Target, a phage tail protein: MKGLPQLNRRLVLEEPQRAGDGSGGFAESWVALGTLWAEVRPGAGRERAGEFATLSRVPYRITVRGAPEGAASRPRPEQRFREGARLFRILAVAERDAAAQYLICFAEEEVGA

Starting minibinder: MTSKELLWAINEFQFQTDFTPEEIKIVEKGVERALLMPADSAEAKRILREVLEWLLRKKEEKERAR

Structure prediction before any mutation:
Amino acid sequence: MKGLPQLNRRLVLEEPQRAGDGSGGFAESWVALGTLWAEVRPGAGRERAGEFATLSRVPYRITVRGAPEGAASRPRPEQRFREGARLFRILAVAERDAAAQYLICFAEEEVGA
Amino acid sequence: MTSKELLWAINEFQFQTDFTPEEIKIVEKGVERALLMPADSAEAKRILREVLEWLLRKKEEKERAR
């Protein structure tokens, strides 16, 4: 039984901008592509049970409305979502349903950066 | 347009425009109503077109206010 997602969180989709030199230094810059409304759910609760008490990356499942293939509004791996100061790096994107009305973005929030 | 295409158009307008939570709640209620109908039914498509038209007006209003 599939419930309808509650798209109540406002996220900005960002694309990494390639720096001219990606040597051993740290050069991150990101370009905002637009706004997506999403349902944000924790991916796994194992850190709450103490098994991963010091995780530096917290998994999330972020559900958004589907977009056509190739559209700027369709999230892709290696992009990220921004919610204020919070950042969620997208690791994988899957269709939630056969009709692709929704997409699930498997993401991780970096903590302690 | 199919129901899927209408849903994707609704998402595209939300992507381009910074809507308020209240506006999104209205959109989500309309989408929920449409999804209770058979996919691609005339009723589902009519509801989704109404949502899309509403979004178009709101997008235009926000762009004029910028």

All structures and outcomes here are computed, not measured: each effect reflects how a prediction rates the modelled interface.

## Round 1: position 15

Q: What does F15G do in the binder's first helix?

A: It is predicted to be severely damaging. Binder Phe15 rests against target Leu13, Leu33, Gly34, Thr35, Leu36, Ala72 and Ser73, and forms a backbone-to-backbone hydrogen bond with Thr35. With glycine, the binder cannot be placed reliably, suggesting that the ring anchors it. The starting design remains the reference.

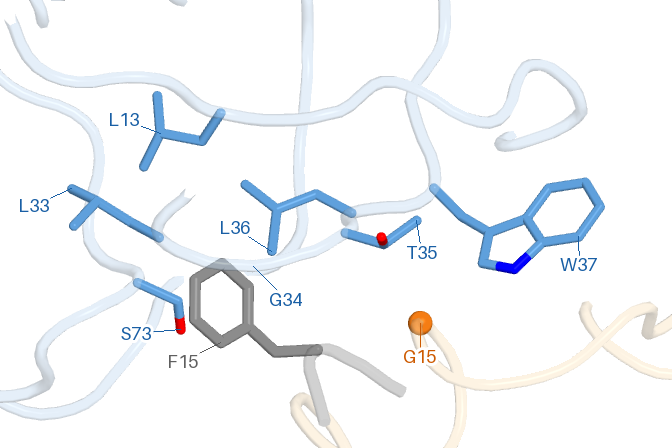
F15G beside target Leu13, Leu33 and Leu36, with the old side chain gray, the new residue orange and the target's residues blue. Each close-up shows one of several predicted models, with close polar atoms joined by dashes; the text goes by what most predictions agree on, which may be fewer bonds.

## Round 2: positions 24 and 28

Q: How do I24V and E28N fare in the second helix?

A: They score far above the reference, and both are kept. Val24 lies against target Trp37, as isoleucine does. Asn28 trades glutamate's packing on target Leu7 and salt bridge with Arg65 for hydrogen bonds to Arg65 and the Leu7 backbone. The shorter amide may fit better, though neither mutation is tested alone.

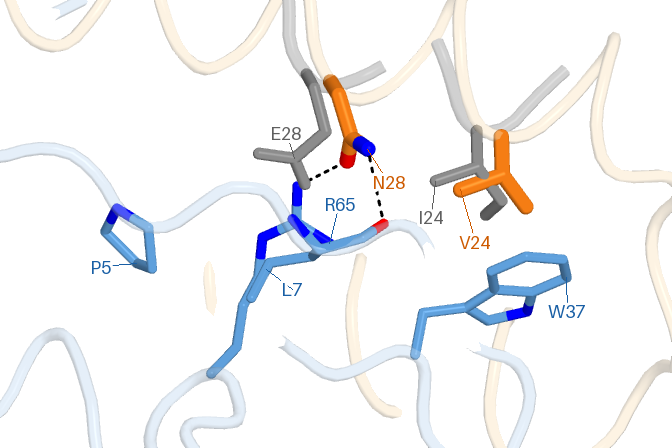
I24V and E28N with target Leu7, Trp37 and Arg65.

## Round 3: positions 12 and 32

Q: What follows from E12M with E32R?

A: The pair is predicted to be neutral and is not kept. In the first helix, Met12 only grazes target Ser73, losing glutamate's hydrogen bond. In the second, Arg32 still contacts target Leu4 despite the reversed charge. Neither glutamate seems essential.

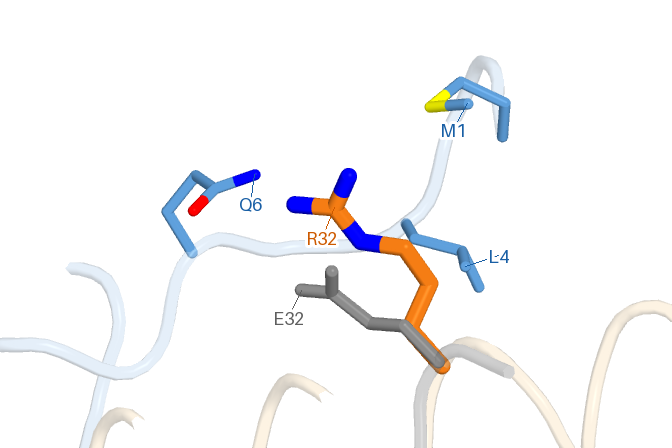
E32R near target Met1, Leu4 and Gln6.

## Round 4: position 32

Q: What about E32N alone?

A: It is predicted to be beneficial and joins the reference. Asn32 keeps the contact with target Leu4, and binder Leu36 now reaches that leucine too. A shorter, uncharged side chain may let the helix settle against this hydrophobic spot.

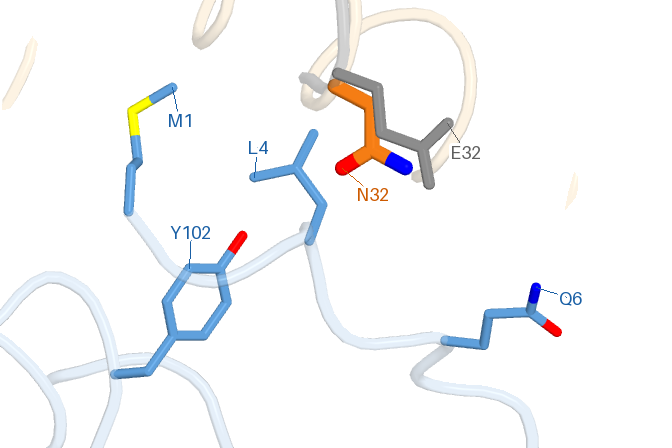
E32N near target Leu4, Gln6 and Tyr102.

## Round 5: position 28

Q: How does N28V compare?

A: It is expected to be a much weaker binder, so Asn28 stays. Valine cannot make the amide's hydrogen bonds to target Arg65 and the Leu7 backbone, and it hardly reaches either residue. Those polar links appear important.

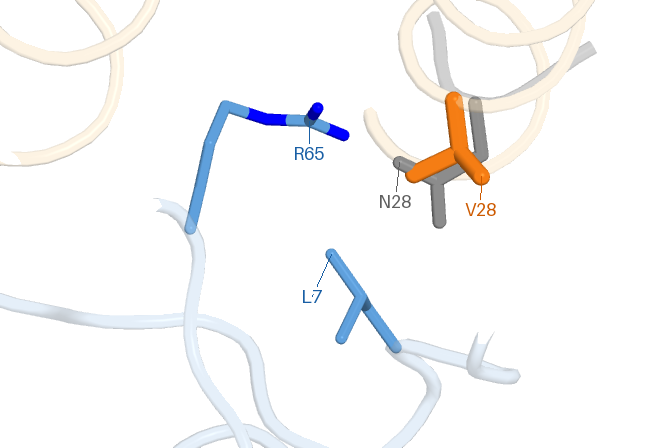
N28V with target Leu7 and Arg65.

## Round 6: positions 15 and 18

Q: What happens with F15Y and D18Y?

A: They score far below the reference and are dropped. Tyr15 keeps most of phenylalanine's contacts and adds a hydrogen bond to the target's Ala72 backbone, but loses target Leu13. In the binder's loop, Tyr18 replaces a salt bridge to target Arg10 with packing. Binder Leu36 also leaves target Leu4. The added hydroxyl at 15, the lost charge at 18, or both could be responsible.

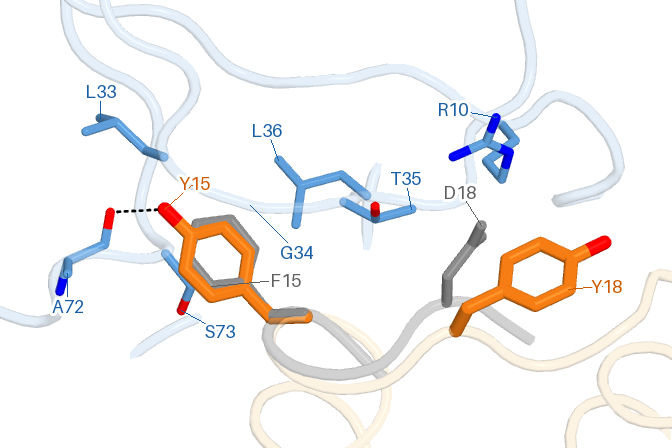
F15Y and D18Y with target Arg10, Thr35 and Ala72.

## Round 7: positions 12 and 19

Q: How does the binder respond to E12N with F19I?

A: The pair is predicted to be deleterious, so the reference stands. Asn12 loses the bond to target Ser73, while loop residue Ile19 brushes target Trp37, as phenylalanine does. Binder Asn11 gains a hydrogen bond to the target's Gly66 backbone, but binder Lys4 loses its own to the target's Ala99 backbone, and binder Leu36 leaves target Leu4. The cost may lie in this wider shift.

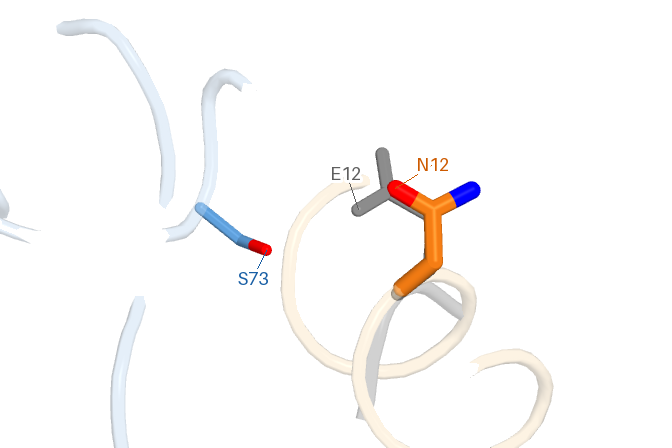
E12N beside target Ser73.

## Round 8: positions 31 and 35

Q: What do V31I and L35E do in the second helix?

A: They score below the reference and are set aside. Ile31 meets target Arg65, as valine does. Glu35 gains a salt bridge with target Arg65 and a hydrogen bond to Tyr102, but gives up target Leu4. Binder Asn11 and Leu36 also lose their packing. The new polar links apparently do not repay these losses.

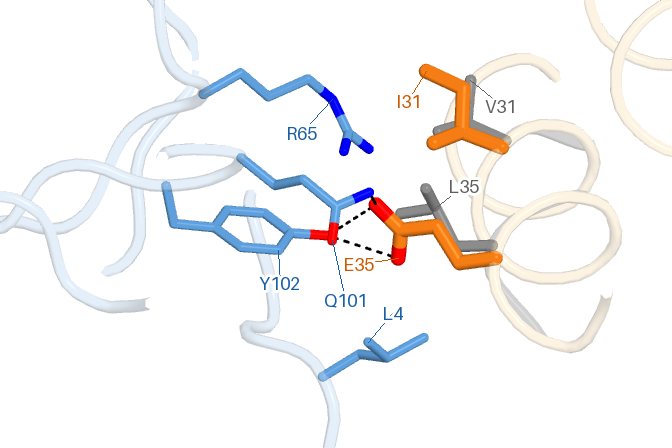
V31I and L35E with target Leu4, Arg65 and Tyr102.

## Round 9: positions 11 and 31

Q: Where does N11E with V31W rank?

A: It scores far below the reference, which is unchanged. Glu11 adds a salt bridge to the existing contact with target Arg65. Trp31 keeps Arg65 and adds packing and a hydrogen bond with target Tyr102. Binder Gln14 and Leu35 gain contacts with target Arg65 and Gln101, respectively. These gains do not explain the result.

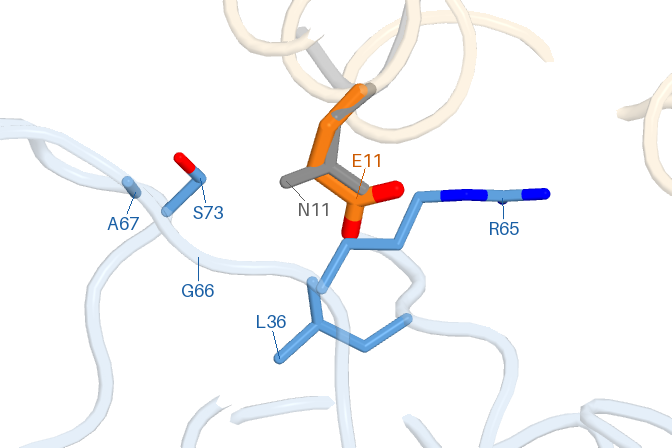
N11E near target Arg65, Gly66 and Ala67.

## Round 10: position 20

Q: What is the effect of T20V in the binder's loop?

A: It is predicted to be highly deleterious, so Thr20 stays. Threonine only skims target Trp37, yet the valine variant has no dependable bound arrangement. Contacts do not account for this. The hydroxyl may cap the start of the binder's second helix, which valine cannot do.

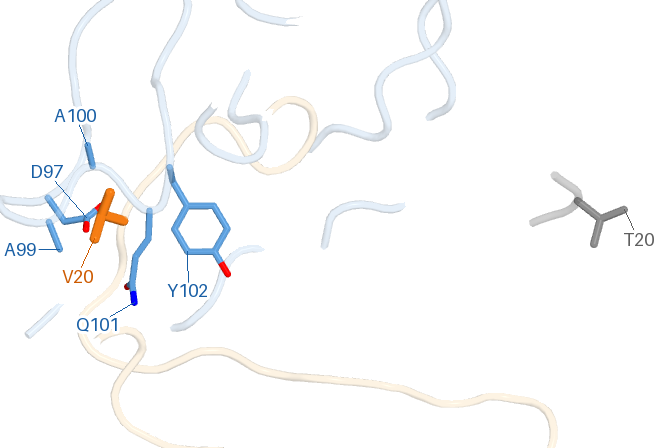
T20V laid onto the reference's pose, with target Asp97, Ala99 and Tyr102 drawn.

## Round 11: positions 12 and 24

Q: What comes of E12H with V24S?

A: This variant is expected to be a much weaker binder and is dropped. His12 makes no lasting contact in place of the bond to target Ser73, and binder Lys4 loses target Ala99. Ser24 still touches target Trp37 and adds a hydrogen bond. That ring may prefer a nonpolar neighbor, but the mutations' effects are not separated.

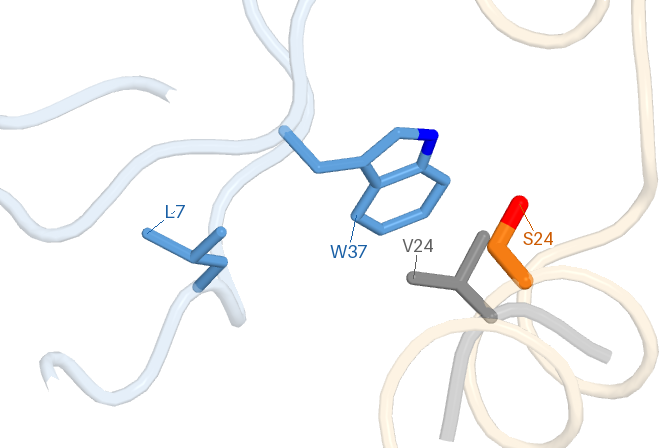
V24S beside target Leu7 and Trp37.

## Round 12: positions 8 and 12

Q: And if E12H is paired with W8S, also in the first helix?

A: The combination is predicted to be damaging, and neither mutation is kept. Binder Trp8 leans on target Pro68 and binder Glu12 bonds to target Ser73, whereas neither replacement holds a contact. Binder Lys4, Leu35 and Leu36 also lose target Ala99, Tyr102 and Leu4, respectively. Serine is probably too small to reach the proline.

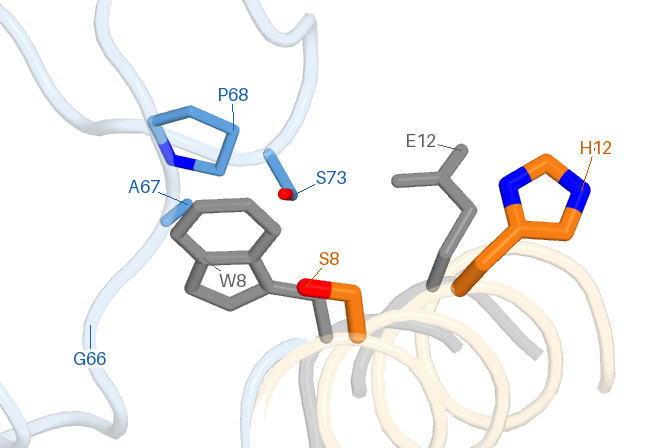
W8S and E12H with target Pro68 and Ser73.

## Round 13: positions 8 and 14

Q: How do W8Y and Q14L fare in the first helix?

A: They are predicted to be advantageous, and both enter the reference. Where tryptophan rests only on target Pro68, Tyr8 also covers Gly66 and Ala67. Gln14 lightly touches target Thr35, Trp37 and Arg65, while Leu14 brushes only Thr35. Tyrosine's broader fit is a plausible cause, though leucine may contribute.

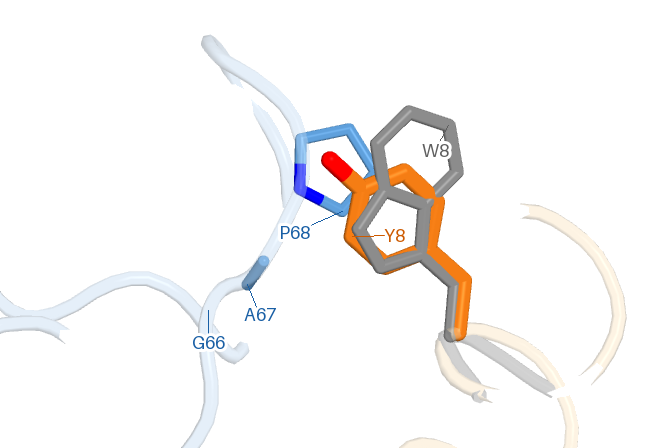
W8Y with target Gly66, Ala67 and Pro68.

## Round 14: position 15

Q: What does F15H do?

A: It scores far below the reference, so Phe15 stays. His15 hydrogen-bonds to the backbone of target Leu33 and Thr35 but loses packing on target Leu13, Leu36 and Ala72. The binder's own Leu36 also leaves target Leu4. A smaller, polar ring seems poorly suited to this leucine-rich patch.

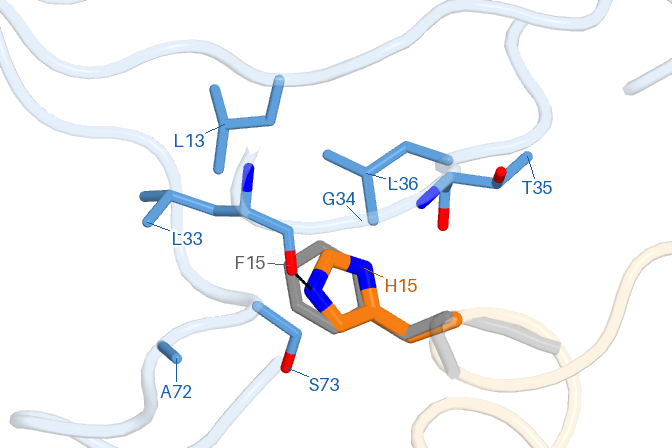
F15H among target Leu13, Leu33, Thr35 and Leu36.

## Round 15: positions 15 and 19

Q: What results from F15A with F19V?

A: The pair is predicted to be severely damaging and is discarded. No reliable placement on the target emerges. Binder Phe19 has only a marginal contact with target Trp37, so losing the Phe15 ring is the likelier cause, as F15G suggests.

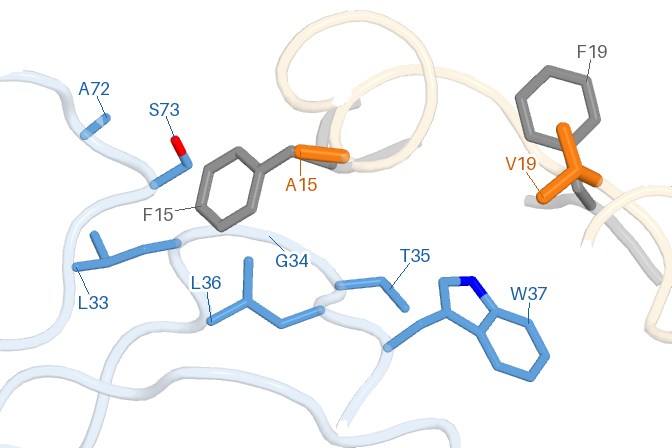
F15A and F19V with target Leu33, Leu36 and Trp37.

## Round 16: positions 19 and 35

Q: How do F19Y and L35Y compare with the reference?

A: They are predicted to be tolerated, scoring about the same, and are not kept. Tyr19 remains at the fringe of target Trp37. Tyr35 exchanges target Leu4 for Gln101 and Tyr102, while binder Leu36 loses Leu4. The new packing may offset what is lost.

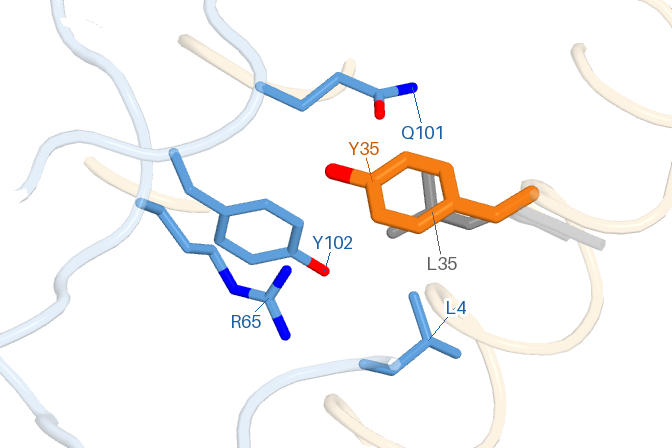
L35Y with target Leu4, Gln101 and Tyr102.

## What the predictions favor

The best design carries W8Y, Q14L, I24V, E28N and E32N. It scores far above the start, with a confidently predicted interface.

Final sequence: MTSKELLYAINEFLFQTDFTPEEVKIVNKGVNRALLMPADSAEAKRILREVLEWLLRKKEEKERAR

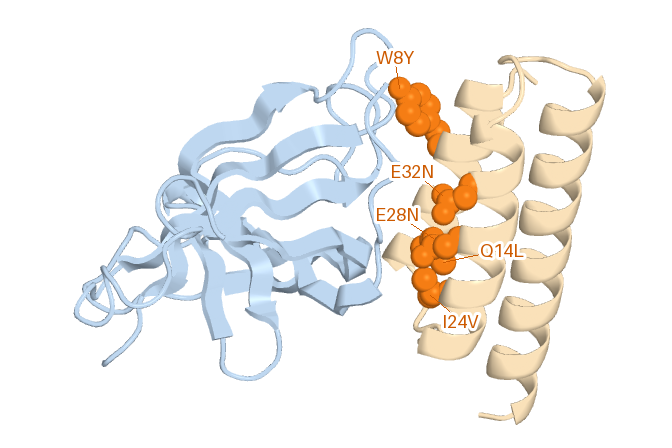
The final complex, with the target pale blue, the binder pale orange and side chains that differ from the start as orange spheres.

The predictions favor phenylalanine at binder position 15, against target Leu13 and the strand from Leu33 to Leu36. They also favor asparagine at 28, linking target Arg65 to the Leu7 backbone, asparagine at 32 beside target Leu4, and threonine at 20 in the binder's loop.

Paired mutations suggest, less firmly, tyrosine at 8 over the target's Gly66 to Pro68 loop, aspartate at 18 facing target Arg10, a small nonpolar residue at 24 on target Trp37, and leucine or tyrosine at 35.

The changes to avoid are smaller or more polar residues at 15, valine at 20 or 28, and the pairing of glutamate at 11 with tryptophan at 31. Extra hydrogen bonds or salt bridges do not by themselves bring stronger predicted binding, especially when hydrophobic packing is lost.